# Shaping a nanobody against a STAS/SEC14 domain protein

A lone tyrosine stands out at this binding site, the only aromatic residue on a surface of acidic loops and partly nonpolar helices. It belongs to our target, a STAS/SEC14 domain-containing protein from Betaproteobacteria.

Target sequence: MAYELVWEPEGVINRFSGVVRAWELVQSVETIQGDARFDDTRYVINDFLAVTEYEMGAEILTEVAVLQYGAYNTNPNCRIVFVTTDDALATLVRGVPESSGITSYQTEVCPTVSAARDWLDSQPQLHLMSNVMGFRLN

Starting nanobody: ELQLVESGGGLVQAGGSLTVSCAASGRISDNDALGWSRQAPGKERELVAVIISGVPPNYADTVKGRFTISRDNAKNTLYLQMNSLKPEDTAMYYCAARRFGKIGYDYWGQGTQVTVSG

Predicted structure:
Amino acid sequence: MAYELVWEPEGVINRFSGVVRAWELVQSVETIQGDARFDDTRYVINDFLAVTEYEMGAEILTEVAVLQYGAYNTNPNCRIVFVTTDDALATLVRGVPESSGITSYQTEVCPTVSAARDWLDSQPQLHLMSNVMGFRLN
Amino acid sequence: ELQLVESGGGLVQAGGSLTVSCAASGRISDNDALGWSRQAPGKERELVAVIISGVPPNYADTVKGRFTISRDNAKNTLYLQMNSLKPEDTAMYYCAARRFGKIGYDYWGQGTQVTVSG
Repeated sequence: MAYELVWEPEGVINRFSGVVRAWELVQSVETIQGDARFDDTRYVINDFLAVTEYEMGAEILTEVAVLQYGAYNTNPNCRIVFVTTDDALATLVRGVPESSGITSYQTEVCPTVSAARDWLDSQPQLHLMSNVMGFRLN
Repeated sequence: ELQLVESGGGLVQAGGSLTVSCAASGRISDNDALGWSRQAPGKERELVAVIISGVPPNYADTVKGRFTISRDNAKNTLYLQMNSLKPEDTAMYYCAARRFGKIGYDYWGQGTQVTVSG
């Protein structure tokens, strides 16, 4: 399994590693959205820093955008962050919502997990308390 | 094996325009990423623009609104149209490509020099 889900009090880290197949990305999104904790989830950090290869192009990321649109209707106060230094993945993640016309969650692409957490802390409607109390895993 | 050859660099006055080209030998698929990077003397190489079929191109903030990346699949050629050039755009410009599925760019050209005077 190329991913591990690490649940936190207010969110989840979807940590990928090695070779990520298209079905693993889709499965991870479906698993997060189907979890009983999802309605109270304020962020999903998709961490791609340990990935060496991936199968996701615009078509697969569009499928993820469709899943996210459905989930948005039941949990709209969530943020999706992708953590990567890969130019191509960043281009795809930023471009798929515009090219597909499927937009829902506010998303961001960051080069590090620390940058992702800083961005989440700057989101005023999110009201995150876990960073202040030190509950987060890095 | 993919080879990339840049052309079209040269000397241009500030405020001017220039198009650089990158001819590819070998097949480029829709899911491959193509891009331009640049390196000024004494500086690290920086991303300028990336294009992947089916999504909008991505640009460095320093060139947004002035530069346009495009590809011609029939000619197997990548372009960078540079408008409103500034002296800080002076650099060696490199074309790069990566095959879908790999992290990082696997193919690089040898570069074409763009010098903006004045």

Every complex here is a computed model, and every binding outcome is a prediction drawn from such models, not a measurement. Numbering runs sequentially along each chain and follows no antibody scheme.

At the start, the binder's CDR3 loop meets that tyrosine, Y54, along with target D86 and D87, while CDR2 lies against target residues A88 to S99. Each step mutates the current lead, the best binder so far.

## Step 1: P56L and I103L

In CDR2, P56 rests against target G95 and E98; in CDR3, I103 touches target V51, T52, Y54 and D86. With P56L and I103L, the predicted affinity falls, and neither is kept. L56 retains its partners, but L103 loses V51, and the backbone hydrogen bond from binder G101 to Y54 disappears. CDR3 may have shifted, though either mutation could be responsible.

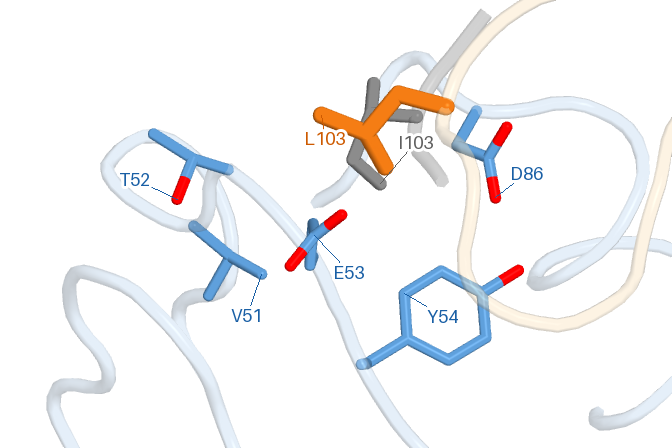
I103L beside target V51 to Y54 and D86, with the old side chain gray, the new one orange and target residues blue. Each close-up shows one of several predicted models, with close polar atoms joined by dashes; the text goes by what most predictions agree on, which may be fewer bonds.

## Step 2: G101R

G101 in CDR3 forms a backbone-to-backbone hydrogen bond with target Y54. Predicted binding under G101R is severely impaired, so glycine stays. The variant has no reliable modelled placement; perhaps the loop depends on glycine's conformational freedom.

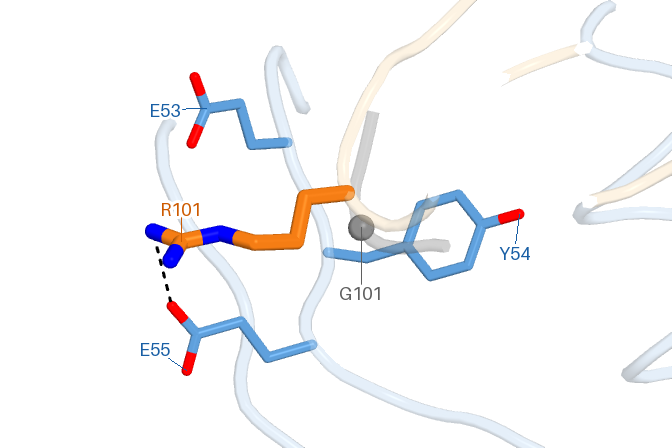
G101R with target E53, Y54 and E55.

## Step 3: V55I

V55 in CDR2 sits against target L92, G95 and V96. Under V55I, the computed affinity moves downward, and valine is retained. Isoleucine trades V96 for target T91, while binder Y105 loses contact with target D87. The extra carbon may nudge the binder out of position.

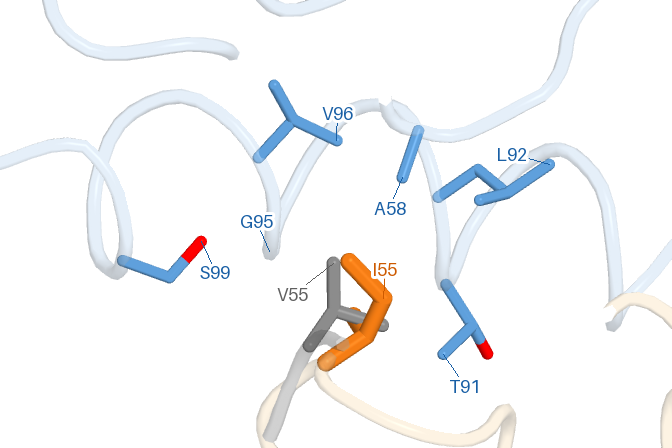
V55I among target A58, T91, L92, G95, V96 and S99.

## Step 4: V55Y and G101Y

Binder V55 covers the target patch around L92, and binder G101 pairs with the backbone of target Y54. With V55Y and G101Y, the predicted affinity falls sharply, and the pair is discarded. No dependable binding geometry emerges. Crowding by either ring is plausible, but their effects cannot be separated.

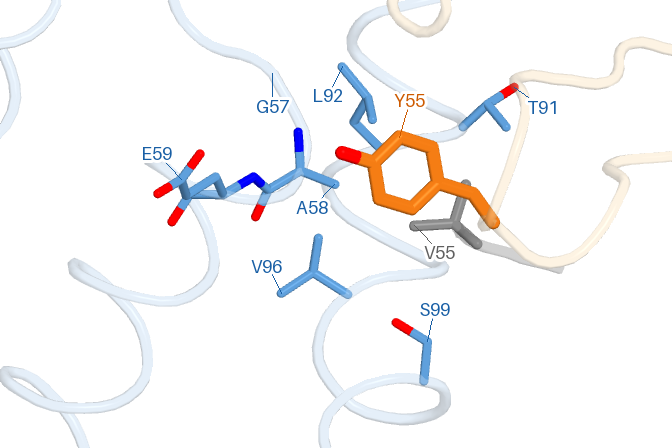
V55Y, laid onto the earlier design's pose, near target G57 to E59, L92 and V96.

## Step 5: Y105W

Y105 in CDR3 leans on target D87. Binding under Y105W is predicted to improve, making this the current lead. Tryptophan keeps the contact and adds a hydrogen bond to D87, while binder V55 picks up target L61. The indole NH, a good donor for a carboxylate, probably contributes to the gain.

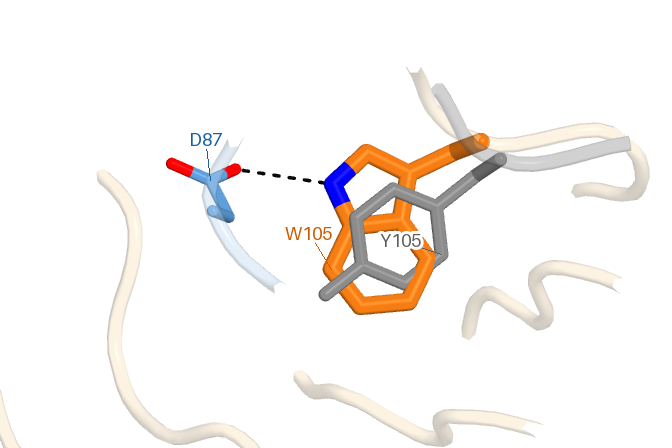
Y105W beside target D87.

## Step 6: G101R

In the lead carrying W105, binder G101 still bonds to the backbone of target Y54. Under G101R, the modelled affinity moves downward, and the lead is unchanged. Arginine preserves that bond and forms salt bridges with target E53 and E55. These apparently fail to repay some other cost, possibly loop strain.

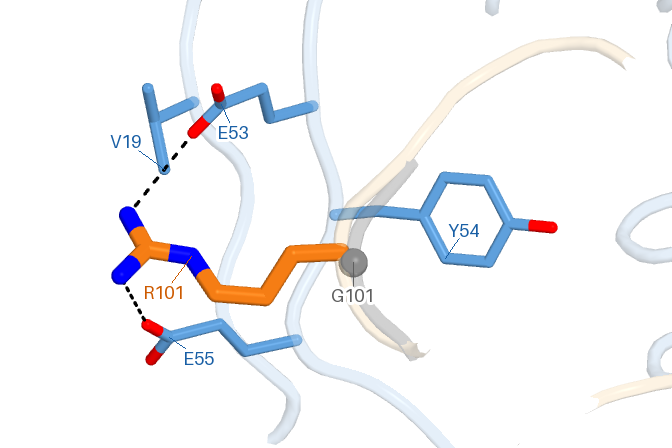
G101R with target V19, E53, Y54 and E55.

## Step 7: I52V

I52 in CDR2 now touches target A88 and T91. With I52V, the predicted affinity rises, and the mutation joins the current lead. Valine also reaches target L92. Binder G54 regains a backbone hydrogen bond to target S99, binder V55 moves from target A58 and L61 to G95 and V96, and binder R98 loses its packing against target Y54. A smaller side chain seems to let CDR2 settle along the helix.

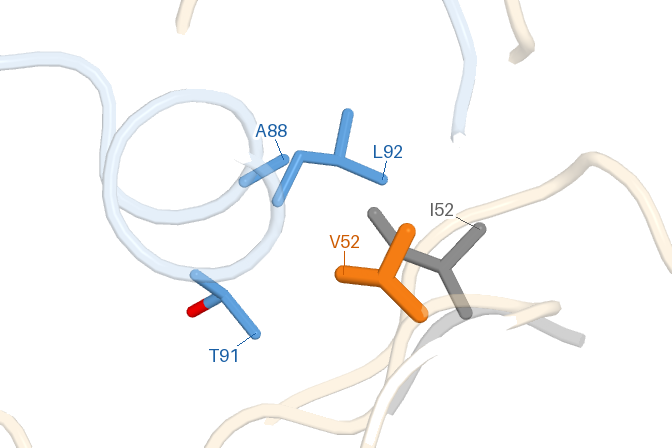
I52V against target A88, T91 and L92.

## Step 8: V52L and V55K

Binder V52 and V55 together cover target A88, T91, L92, G95 and V96. Predicted binding under V52L and V55K is greatly impaired, so both valines stay. The model cannot place this variant with confidence. Leucine may be too bulky, or lysine may bury a charge on a nonpolar patch.

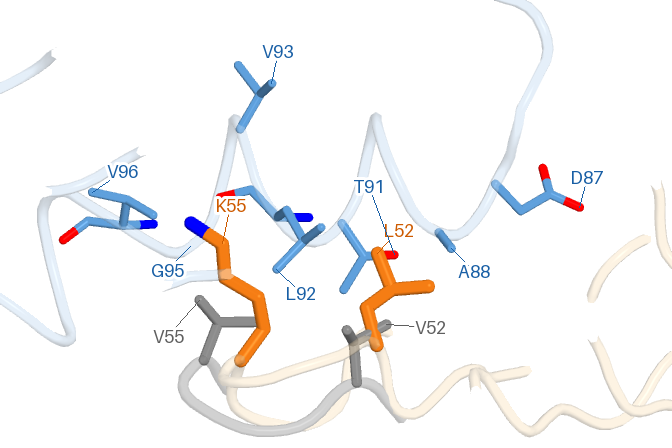
V52L and V55K, laid onto the earlier design's pose, near target A88, T91, L92, G95 and V96.

## Step 9: G101H

Binder G101 holds target Y54 through the backbone alone. Under G101H, the computed affinity moves downward, and glycine remains. Histidine keeps the hydrogen bond and adds contact with target E55, so the contacts do not explain the loss. As with arginine, giving up glycine's flexibility may be the cost.

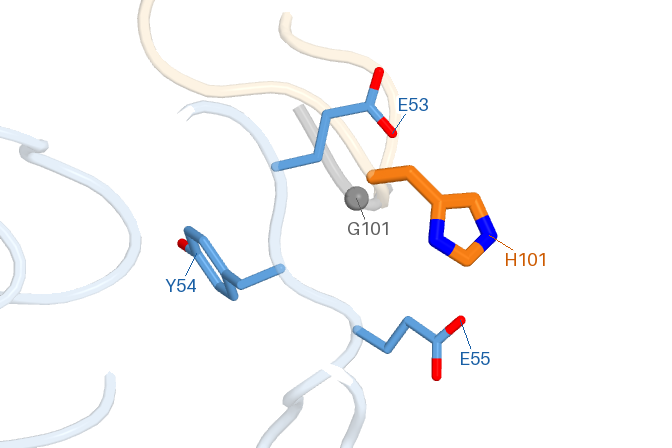
G101H with target E53, Y54 and E55.

## Step 10: N58V

N58 in CDR2 lies against target T91. With N58V, the predicted affinity falls steeply, and the mutation is dropped. Valine still touches T91, although binder V50 no longer does. That is a small change for so large a loss; a nonpolar group may suit the neighborhood of target R94 poorly.

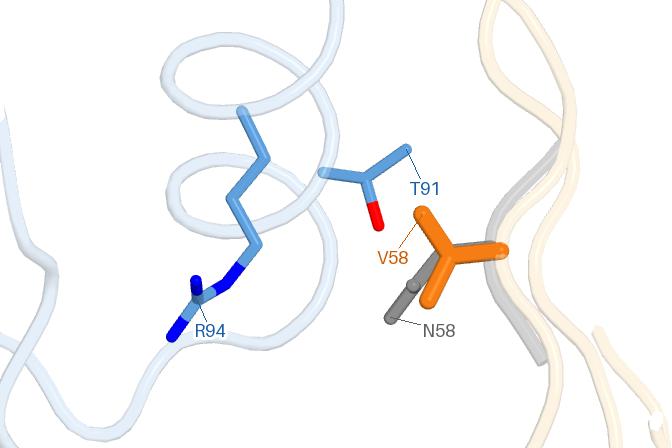
N58V beside target T91 and R94.

## Step 11: G54I

The backbone of G54 in CDR2 hydrogen-bonds to target S99. Predicted binding under G54I is roughly preserved, and the current lead stands. Isoleucine only grazes target A58 and S99, and binder V52 loses target A88. The hydrogen bond therefore looks dispensable.

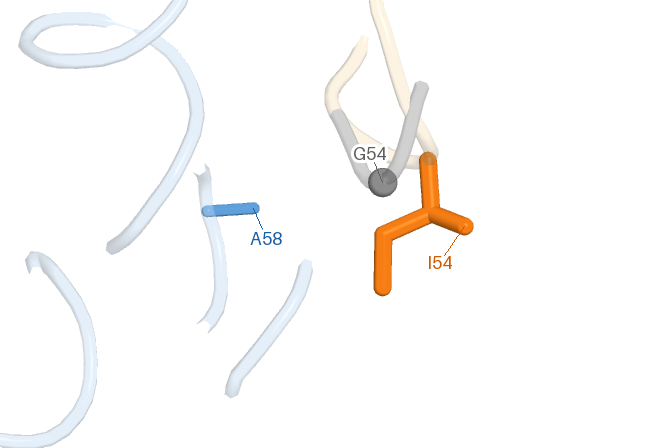
G54I near target A58.

## Step 12: S53V

S53 in CDR2 makes only glancing contact with target A58 and L92. Under S53V, the modelled affinity hardly moves, so serine stays. Valine is just as peripheral, which probably explains the indifference.

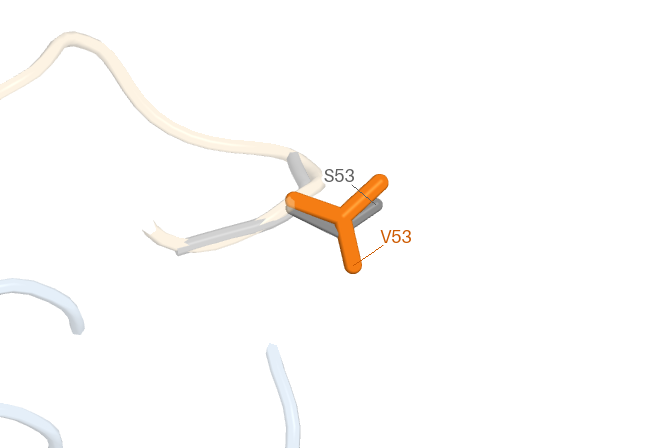
S53V, with no target residue close enough to be drawn.

## Step 13: N58I

Binder N58 sets its polar side chain against target T91. With N58I, the expected affinity falls far, and the variant is set aside. No trustworthy complex is available to inspect, but the parallel with valine suggests that branched nonpolar residues are a poor fit here.

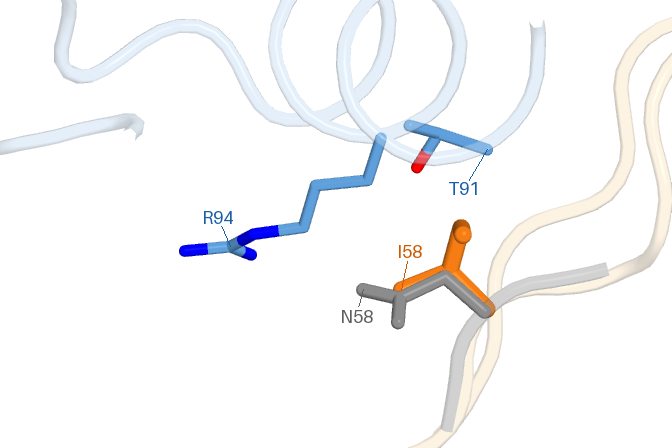
N58I, laid onto the earlier design's pose, with target T91 and R94.

## Step 14: N58D and R98G

Binder N58 touches target T91, while R98 in CDR3 hydrogen-bonds to target Y54 and contacts target A88. Binding under N58D and R98G is predicted to improve, and both enter the current lead. D58 keeps T91 and gains a salt bridge with target R94. G98 has no lasting contact, while binder F100 gains target G57. The new charge pair is an attractive explanation, but a freer CDR3 could also help, and neither mutation is tested alone.

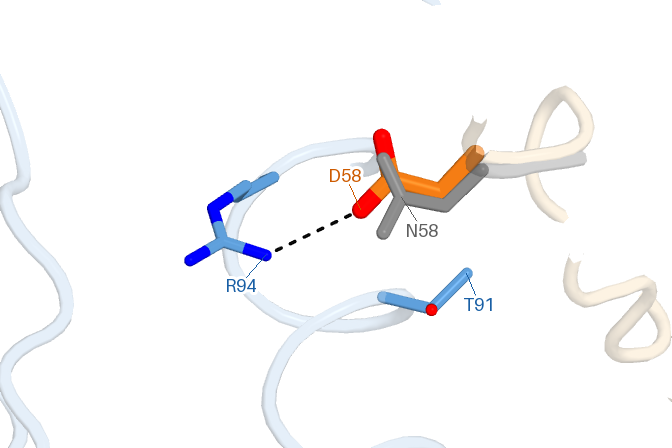
N58D beside target T91 and R94.

## Step 15: I103V

Binder I103 now contacts target T52, Y54 and D86. Under I103V, the computed affinity stays about level, and isoleucine is retained. Valine adds target V51 and a backbone hydrogen bond with T52, but packing is lost between binder F100 and target G57, and between binder K102 and target E53. Gains and losses may cancel.

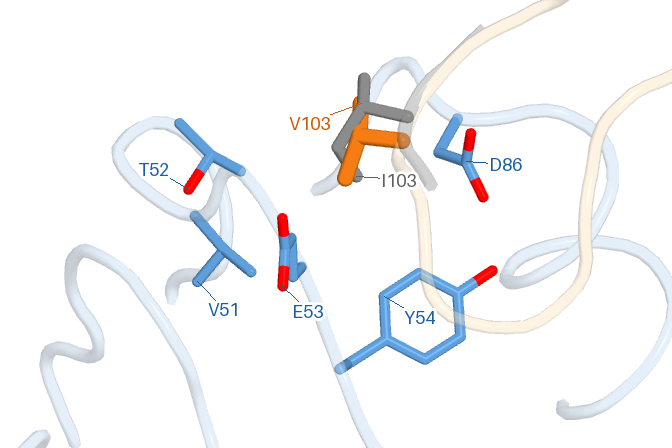
I103V beside target V51 to Y54 and D86.

## Step 16: I103Y

Binder I103 nestles among target T52, Y54 and D86. With I103Y, the predicted affinity falls, leaving the lead as it is. Tyrosine keeps those partners, touches target V51, and hydrogen-bonds to target T84 and the backbones of target F48 and T52. The contacts alone would suggest a gain; accommodating the ring and stripping water from its hydroxyl may cost more than they return.

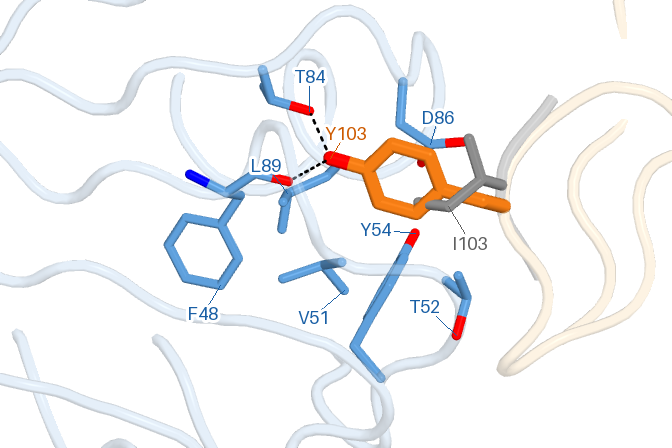
I103Y among target F48, V51, T52, Y54, T84, D86 and L89.

## Step 17: K102R

K102 in CDR3 forms a salt bridge with target E53. Modelled binding under K102R is essentially preserved, and lysine stays. Arginine loses the bridge and merely brushes target Y54 and D86, suggesting that this charge pair contributes little.

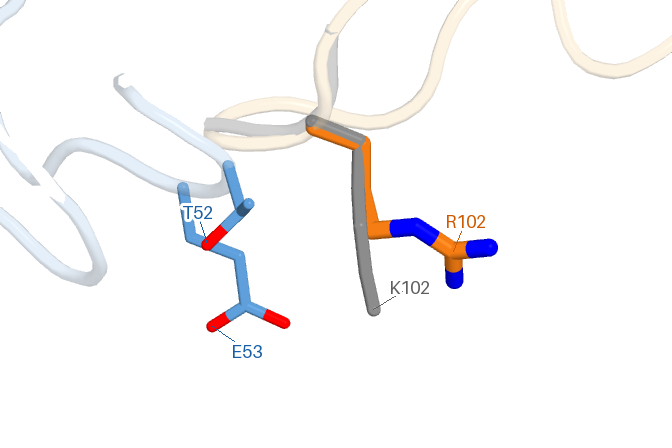
K102R near target T52 and E53.

## Step 18: V52T

Binder V52 touches target A88, T91 and L92. Under V52T, the predicted affinity scarcely moves, and valine is kept. Threonine holds only the L92 contact. Its shape resembles valine's, so compact size may matter more here than strictly nonpolar character.

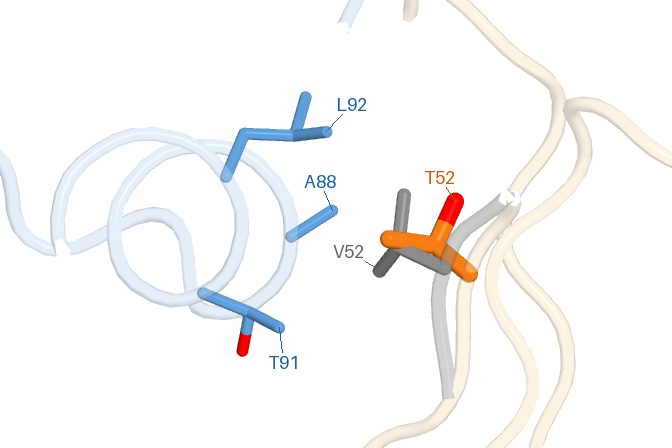
V52T against target A88, T91 and L92.

## What this target wants

The best design comes from step 14 and carries I52V, N58D, R98G and Y105W. It is predicted to bind far better than the start, with a confidently modelled interface.

Final nanobody: ELQLVESGGGLVQAGGSLTVSCAASGRISDNDALGWSRQAPGKERELVAVIVSGVPPDYADTVKGRFTISRDNAKNTLYLQMNSLKPEDTAMYYCAAGRFGKIGWDYWGQGTQVTVSG

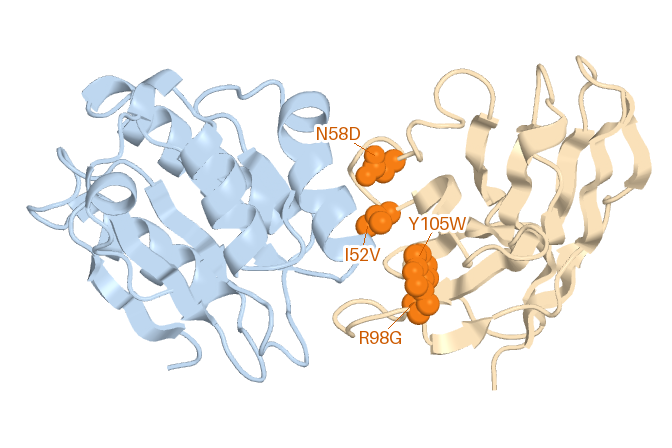
The whole final complex, with the target pale blue, the binder pale orange and side chains that differ from the start as orange spheres.

Along the target's helical face, from A88 to V96, the predictions favor compact side chains: valine or threonine at binder position 52 and valine at 55. At binder position 58 they favor a polar residue. The best design uses aspartate opposite target R94, although its benefit is seen only together with R98G.

In CDR3, the predictions favor glycine at 101 against the backbone of target Y54, isoleucine or valine at 103, and tryptophan at 105 to donate a hydrogen bond to target D87. Binder positions 53, 54 and 102 each tolerate the one substitution tried.

The models argue against extra bulk at binder positions 52 and 55, branched nonpolar residues at 58, large side chains at 101 and tyrosine at 103, even where a larger residue makes more contacts.